# Mutating a nanobody against a yippee-like protein

The target is Protein yippee-like, from Mamiellaceae.

Target sequence: MPASSSPPILPVPCVRLAGDRIYSCAVCRTHTSFHDDVISKAFQGRHGRAYLFNDVALPNVVLGEKEDRLLMSGLHTVRDLRCVKCQTTLGWKYEIAWERSQKYKEGKFILEKALVVCEW

Starting nanobody, numbered sequentially along the chain: QVQLQESGGGLVQPGGSLRLSCAASGFTFSDYGMRWYRQAPGEEREFVAFISISGSITNYADSVKGRFTISRDNGKNTLYLQMNSLKPEDTAVYFCVAKFDFGPESWGQGTQVTVSS

All structures and binding outcomes here are predictions, with no experimental measurements behind them.

## CDR3 and CDR1

Is a colleague right to think that p.Gly103Leu, in the binder's CDR3, weakens binding? Yes, predicted binding is weaker than for the starting design, which remains the incumbent. Gly103 has no steady target contact, and the leucine candidate cannot be placed reliably, so contacts leave the loss unexplained.

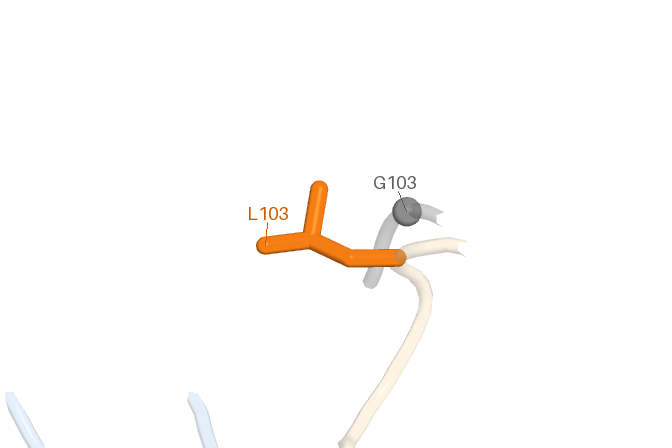
Close-up of p.Gly103Leu, with the old residue gray and the new orange; target residues, blue elsewhere, are too distant to be drawn. Dashes in these pictures mark polar contacts in a single prediction; the discussion ignores those that don't recur across predictions.

Is p.Arg35Phe, in CDR1, predicted to strengthen or weaken binding? To strengthen it, and this candidate becomes the incumbent. Both side chains rest against target Tyr104, but in this setting an aromatic ring may make the better partner for the tyrosine.

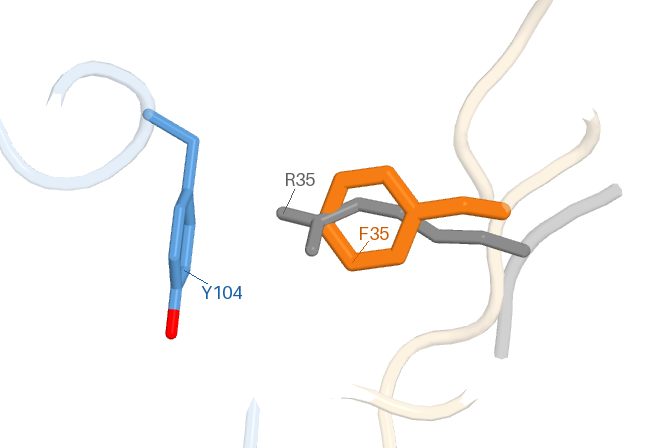
Mutation p.Arg35Phe beside target Tyr104.

## CDR2 along target residues 35 to 41

Does p.Ser56Arg make the binder less effective? Yes, predicted binding falls. Serine lies against target Asp36 and hydrogen-bonds to its backbone. Arginine keeps the packing but trades that bond for a salt bridge, perhaps a poor exchange given the cost of ordering a long, flexible side chain.

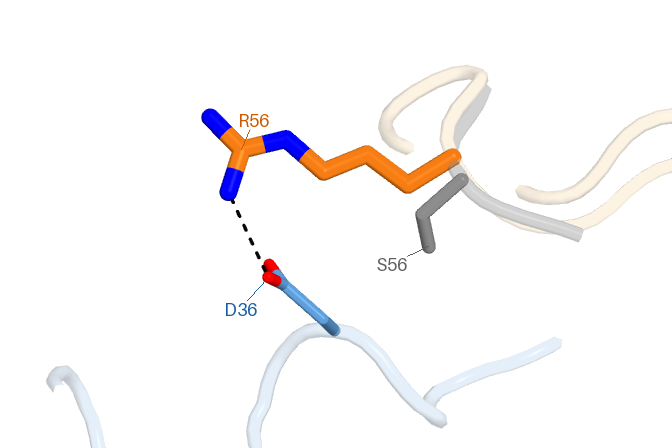
Mutation p.Ser56Arg beside target Asp36.

Does p.Ile53Trp bind more poorly than the incumbent, as a colleague suspects? Yes, far more poorly in the prediction. Isoleucine nestles against target Val38 and Lys41, whereas tryptophan yields no dependable binding arrangement. Its double ring is probably too bulky here.

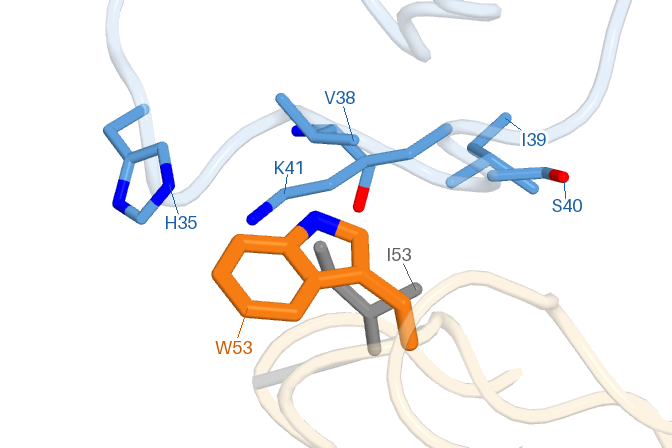
Mutation p.Ile53Trp with target His35, Val38 and Lys41.

Should we expect p.Ser52Pro to tighten or loosen binding? It is predicted to loosen it greatly. Serine only grazes target Val38 and Ile39, yet with proline the binder's placement becomes uncertain. Proline restricts the backbone and removes an amide hydrogen, which may distort CDR2.

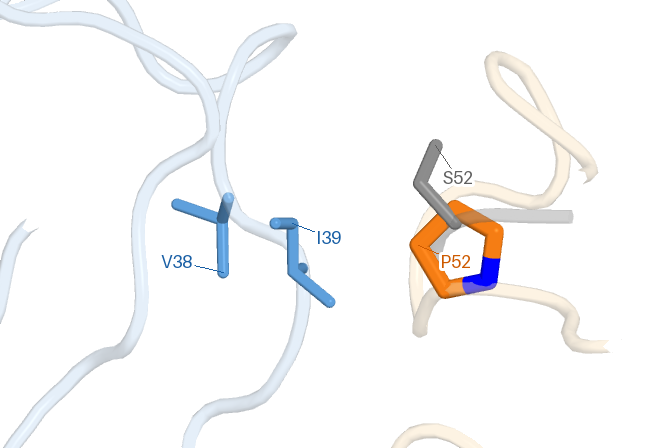
Mutation p.Ser52Pro near target Val38 and Ile39.

## CDR3 around target Ala42 and Lys105

Does p.Asp101Val impair binding? Yes, modelled binding drops sharply. The binder's aspartate touches target Phe43, hydrogen-bonds to the Gln44 backbone and forms a salt bridge with Lys105. Valine's side chain can supply neither polar interaction, a likely reason why no convincing complex emerges.

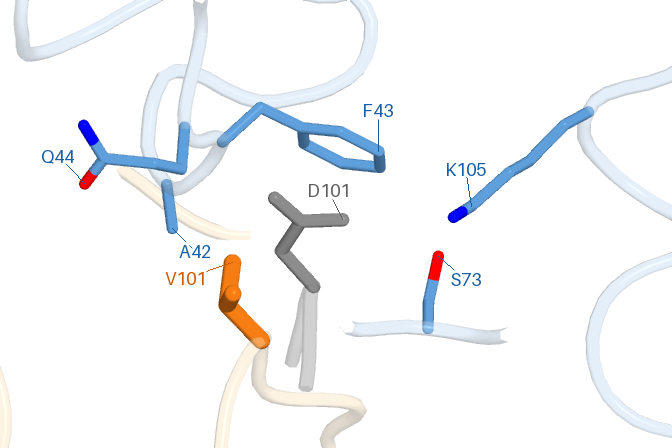
Mutation p.Asp101Val, laid onto the incumbent's pose, with target Phe43, Gln44 and Lys105.

A colleague expects p.Asp101Phe to bind less well than the incumbent; do you agree? The prediction does, by a wide margin, and again offers no trustworthy placement. A larger nonpolar surface apparently cannot replace aspartate's bonds to target Gln44 and Lys105.

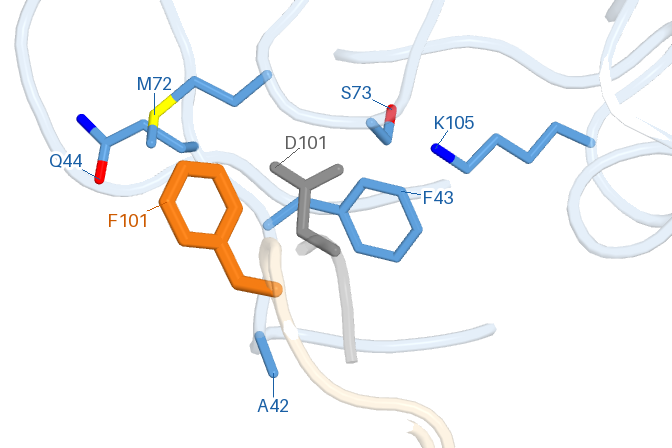
Mutation p.Asp101Phe, laid onto the incumbent's pose, with target Phe43, Gln44, Met72 and Lys105.

Will p.Phe100Asp raise or lower predicted affinity? It raises it, giving a new incumbent. Phenylalanine merely brushes target Tyr104, while aspartate settles against Ala42. Binder Phe102 leaves target Met72 and gains Ala42 and Phe43, and binder Glu44 forms a salt bridge with target Arg100. The benefit may come from this wider resettling.

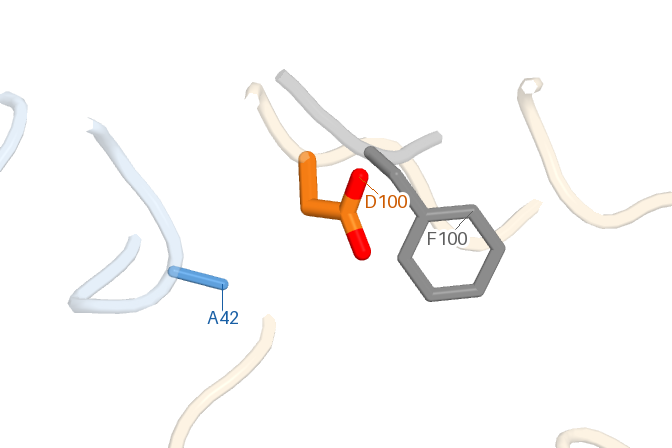
Mutation p.Phe100Asp beside target Ala42.

## CDR1 and CDR2 side chains

Does p.Ile53Val leave the binder less effective? Yes, computed binding weakens. Valine keeps target Val38 and touches Ser40, but loses isoleucine's contact with Lys41 and backbone hydrogen bond with Ile39. Binder Asp31 and Phe102 lose contacts too. Together with the tryptophan result, this suggests a site sized for isoleucine.

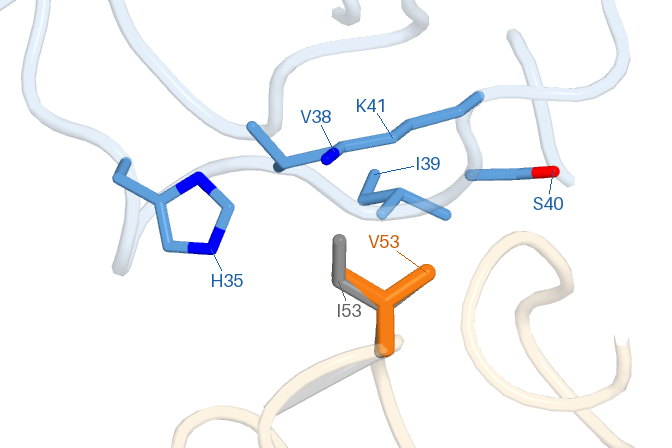
Mutation p.Ile53Val with target Val38, Ile39, Ser40 and Lys41.

Is it true, as a colleague believes, that p.Tyr32Trp binds more poorly? Yes, according to the prediction. Either ring lies against target Ala42, but with tryptophan, binder Asp101 loses its bond to target Gln44, and binder Phe102 exchanges target Ala42 and Phe43 for Met72. The larger ring may nudge CDR3 aside.

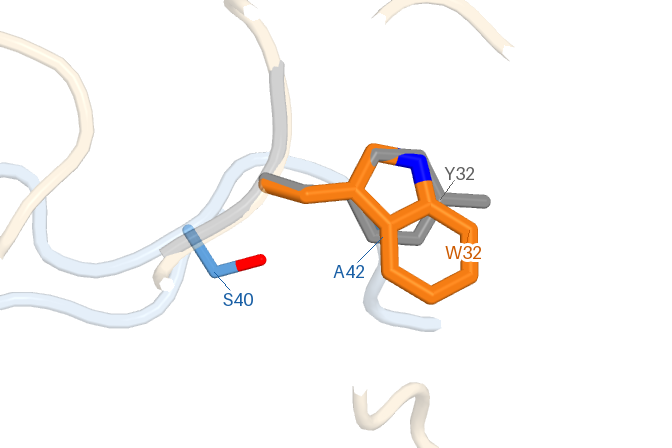
Mutation p.Tyr32Trp near target Ser40 and Ala42.

Which way does p.Ile57Ser move predicted binding? Steeply down. Isoleucine fits against target Asp37 and Asn54, whereas serine scarcely reaches Asp36. Even polar residues offer surfaces for packing, and these seem to call for a nonpolar neighbour of some size.

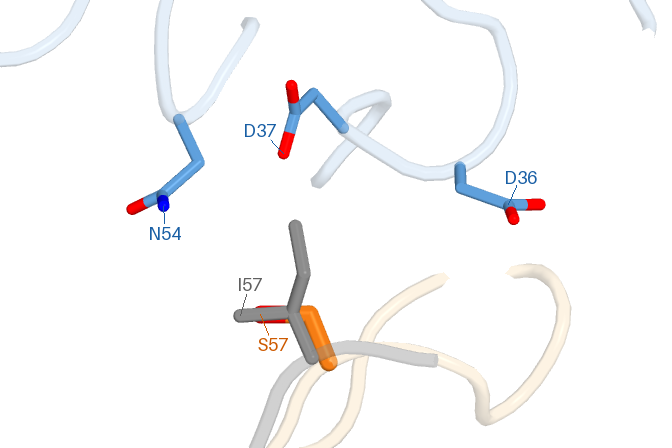
Mutation p.Ile57Ser with target Asp36, Asp37 and Asn54.

Does p.Ser54Asn reduce the binder's effectiveness? No, it is predicted to bind about equally well, so serine stays. Asparagine turns a faint contact with target Asp36 into a hydrogen bond, which may only repay the bonds to water that it displaces.

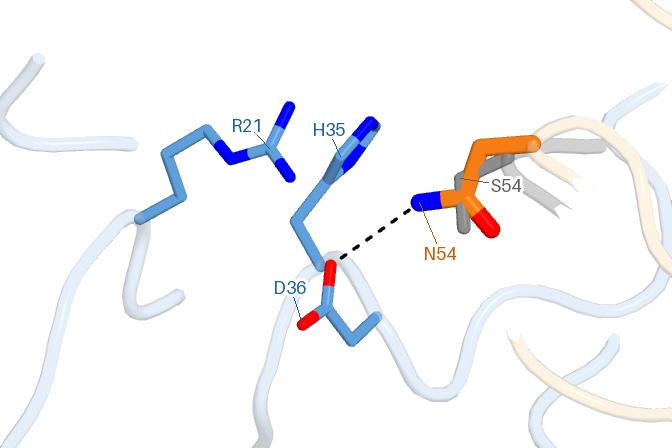
Mutation p.Ser54Asn with target Arg21, His35 and Asp36.

## Around target Tyr104

A colleague thinks p.Lys99Ile binds more poorly than the incumbent; is that so? No, it is predicted to bind far more strongly, and it takes over. Lysine touches target Tyr104 and hydrogen-bonds to the Ser101 backbone. Isoleucine gives up that bond but packs among target Ser40, Phe43 and Tyr104, with a backbone hydrogen bond to Ser40.

Among other shifts, the hydrogen bond from binder Asp31 to target Ser40 passes to binder Gly33. Asp31 gains a salt bridge with target Lys41, while binder Glu44 loses its own. A branched hydrocarbon plausibly suits this aromatic patch better than a charge does.

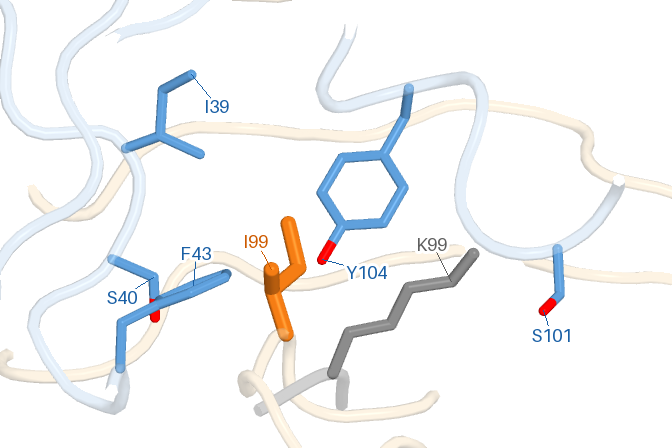
Mutation p.Lys99Ile with target Ser40, Phe43, Ser101 and Tyr104.

Is the reversion p.Phe35Arg predicted to strengthen or weaken binding? Neither, and phenylalanine stays. Arginine still meets target Tyr104 and adds a hydrogen bond to the Ser101 backbone. Binder Phe47 and Phe50 also reach that tyrosine, and binder Glu44 regains its salt bridge while Asp101 loses its own. Phenylalanine's earlier advantage seems to depend on context, perhaps because binder Lys99 then occupied target Ser101.

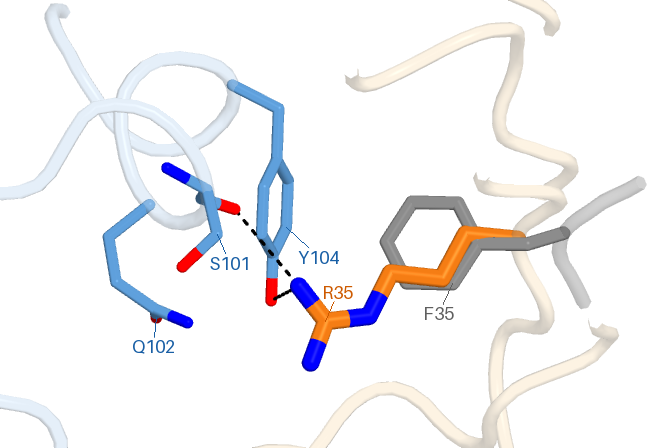
Mutation p.Phe35Arg with target Ser101, Gln102 and Tyr104.

Does p.Phe35Trp render the binder less effective? No, predicted binding improves, making this candidate the incumbent. Tryptophan keeps the contact with target Tyr104, possibly covering it more fully. Binder Ser54, Ile57 and Asp101 gain contacts with target Asp36, Asp37 and Tyr104, respectively, although binder Ser52 and Ile53 lose theirs with target Ile39.

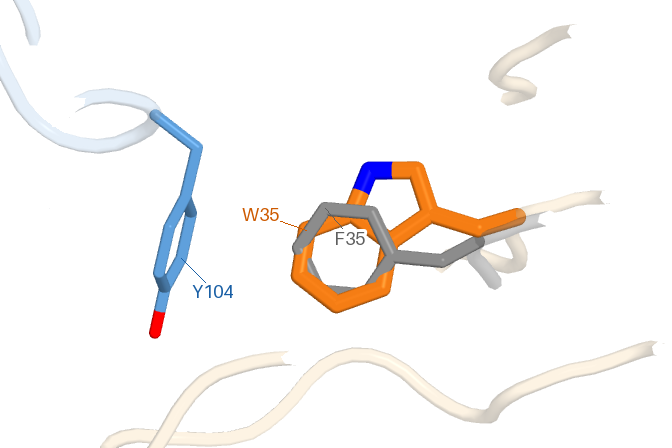
Mutation p.Phe35Trp beside target Tyr104.

## From target Asp37 to Lys41

Would you side with a colleague who expects weaker binding from p.Ile57Val? Predicted binding is comparable, and isoleucine stays. Valine keeps target Asn54 but lets go of Asp37, and binder Gly33 loses its bond to target Ser40. Unlike serine, valine apparently retains enough nonpolar bulk.

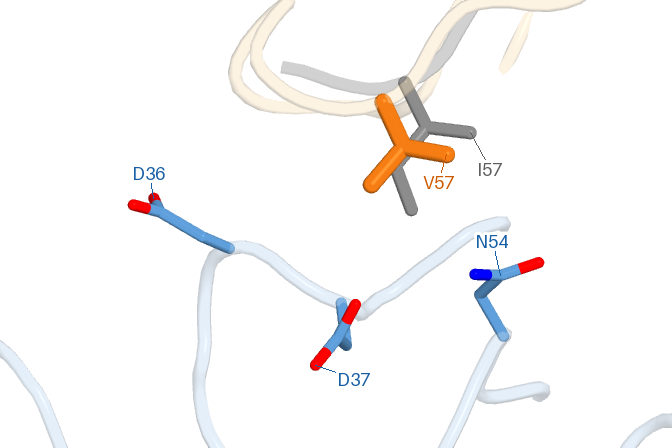
Mutation p.Ile57Val with target Asp36, Asp37 and Asn54.

Does p.Asp31Tyr help or hinder modelled binding? It makes little difference, so the incumbent stands. Tyrosine forfeits the salt bridge to target Lys41 but preserves the packing and backbone hydrogen bond there, and replaces binder Gly33 in bonding to target Ser40. The charge therefore looks dispensable.

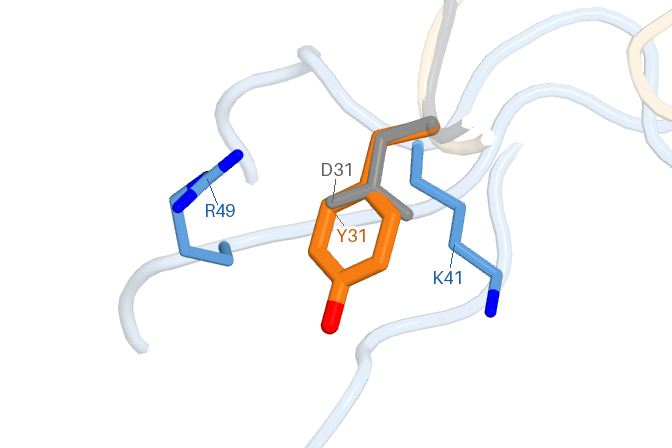
Mutation p.Asp31Tyr near target Lys41 and Arg49.

Is the binder less effective with p.Gly33Ala? Yes, its predicted binding is far weaker. Glycine makes backbone hydrogen bonds with target Ile39 and Ser40, while alanine only leans on Ile39. Despite new backbone bonds nearby, binder Asp31 loses its salt bridge, and binder Ser54 and Ile99 lose hydrogen bonds. The added methyl group probably prevents a close approach.

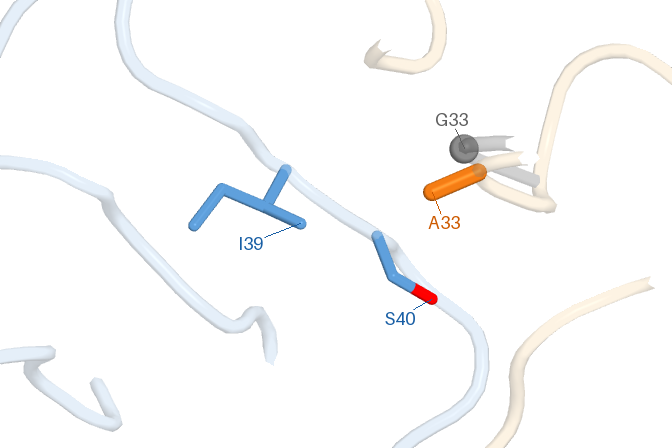
Mutation p.Gly33Ala beside target Ile39 and Ser40.

## The whole interface

The best design carries p.Arg35Trp, p.Lys99Ile and p.Phe100Asp. It is predicted to bind far better than the starting nanobody, with a confidently modelled interface.

Final sequence: QVQLQESGGGLVQPGGSLRLSCAASGFTFSDYGMWWYRQAPGEEREFVAFISISGSITNYADSVKGRFTISRDNGKNTLYLQMNSLKPEDTAVYFCVAIDDFGPESWGQGTQVTVSS

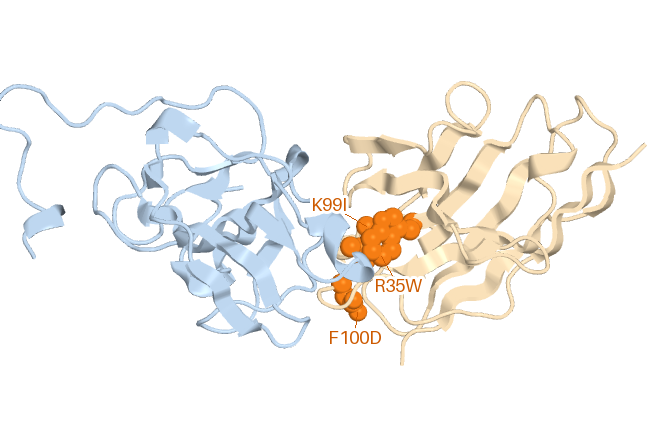
The final complex, with the target pale blue, the binder pale orange and side chains that differ from the start as orange spheres.

For this target, the predictions favor nonpolar packing around its Tyr104: tryptophan at binder position 35 and isoleucine at 99, which also reaches target Ile39, Ser40 and Phe43. They favor aspartate over phenylalanine at binder position 100, and strongly favor keeping Asp101 to engage target Gln44 and Lys105.

Along target residues 35 to 42, they favor a close fit from binder Tyr32, Gly33, Ile53 and the small, hydrogen-bonding Ser56, with isoleucine or valine at 57. Binder position 31 tolerates tyrosine, and 54 tolerates asparagine.

In the binder, the predictions argue against extra bulk at 32, 33 or 103, resizing Ile53, proline at 52, arginine at 56, serine at 57 and nonpolar replacements for Asp101. A new hydrogen bond or salt bridge does not by itself improve predicted binding, so weigh each against what it displaces.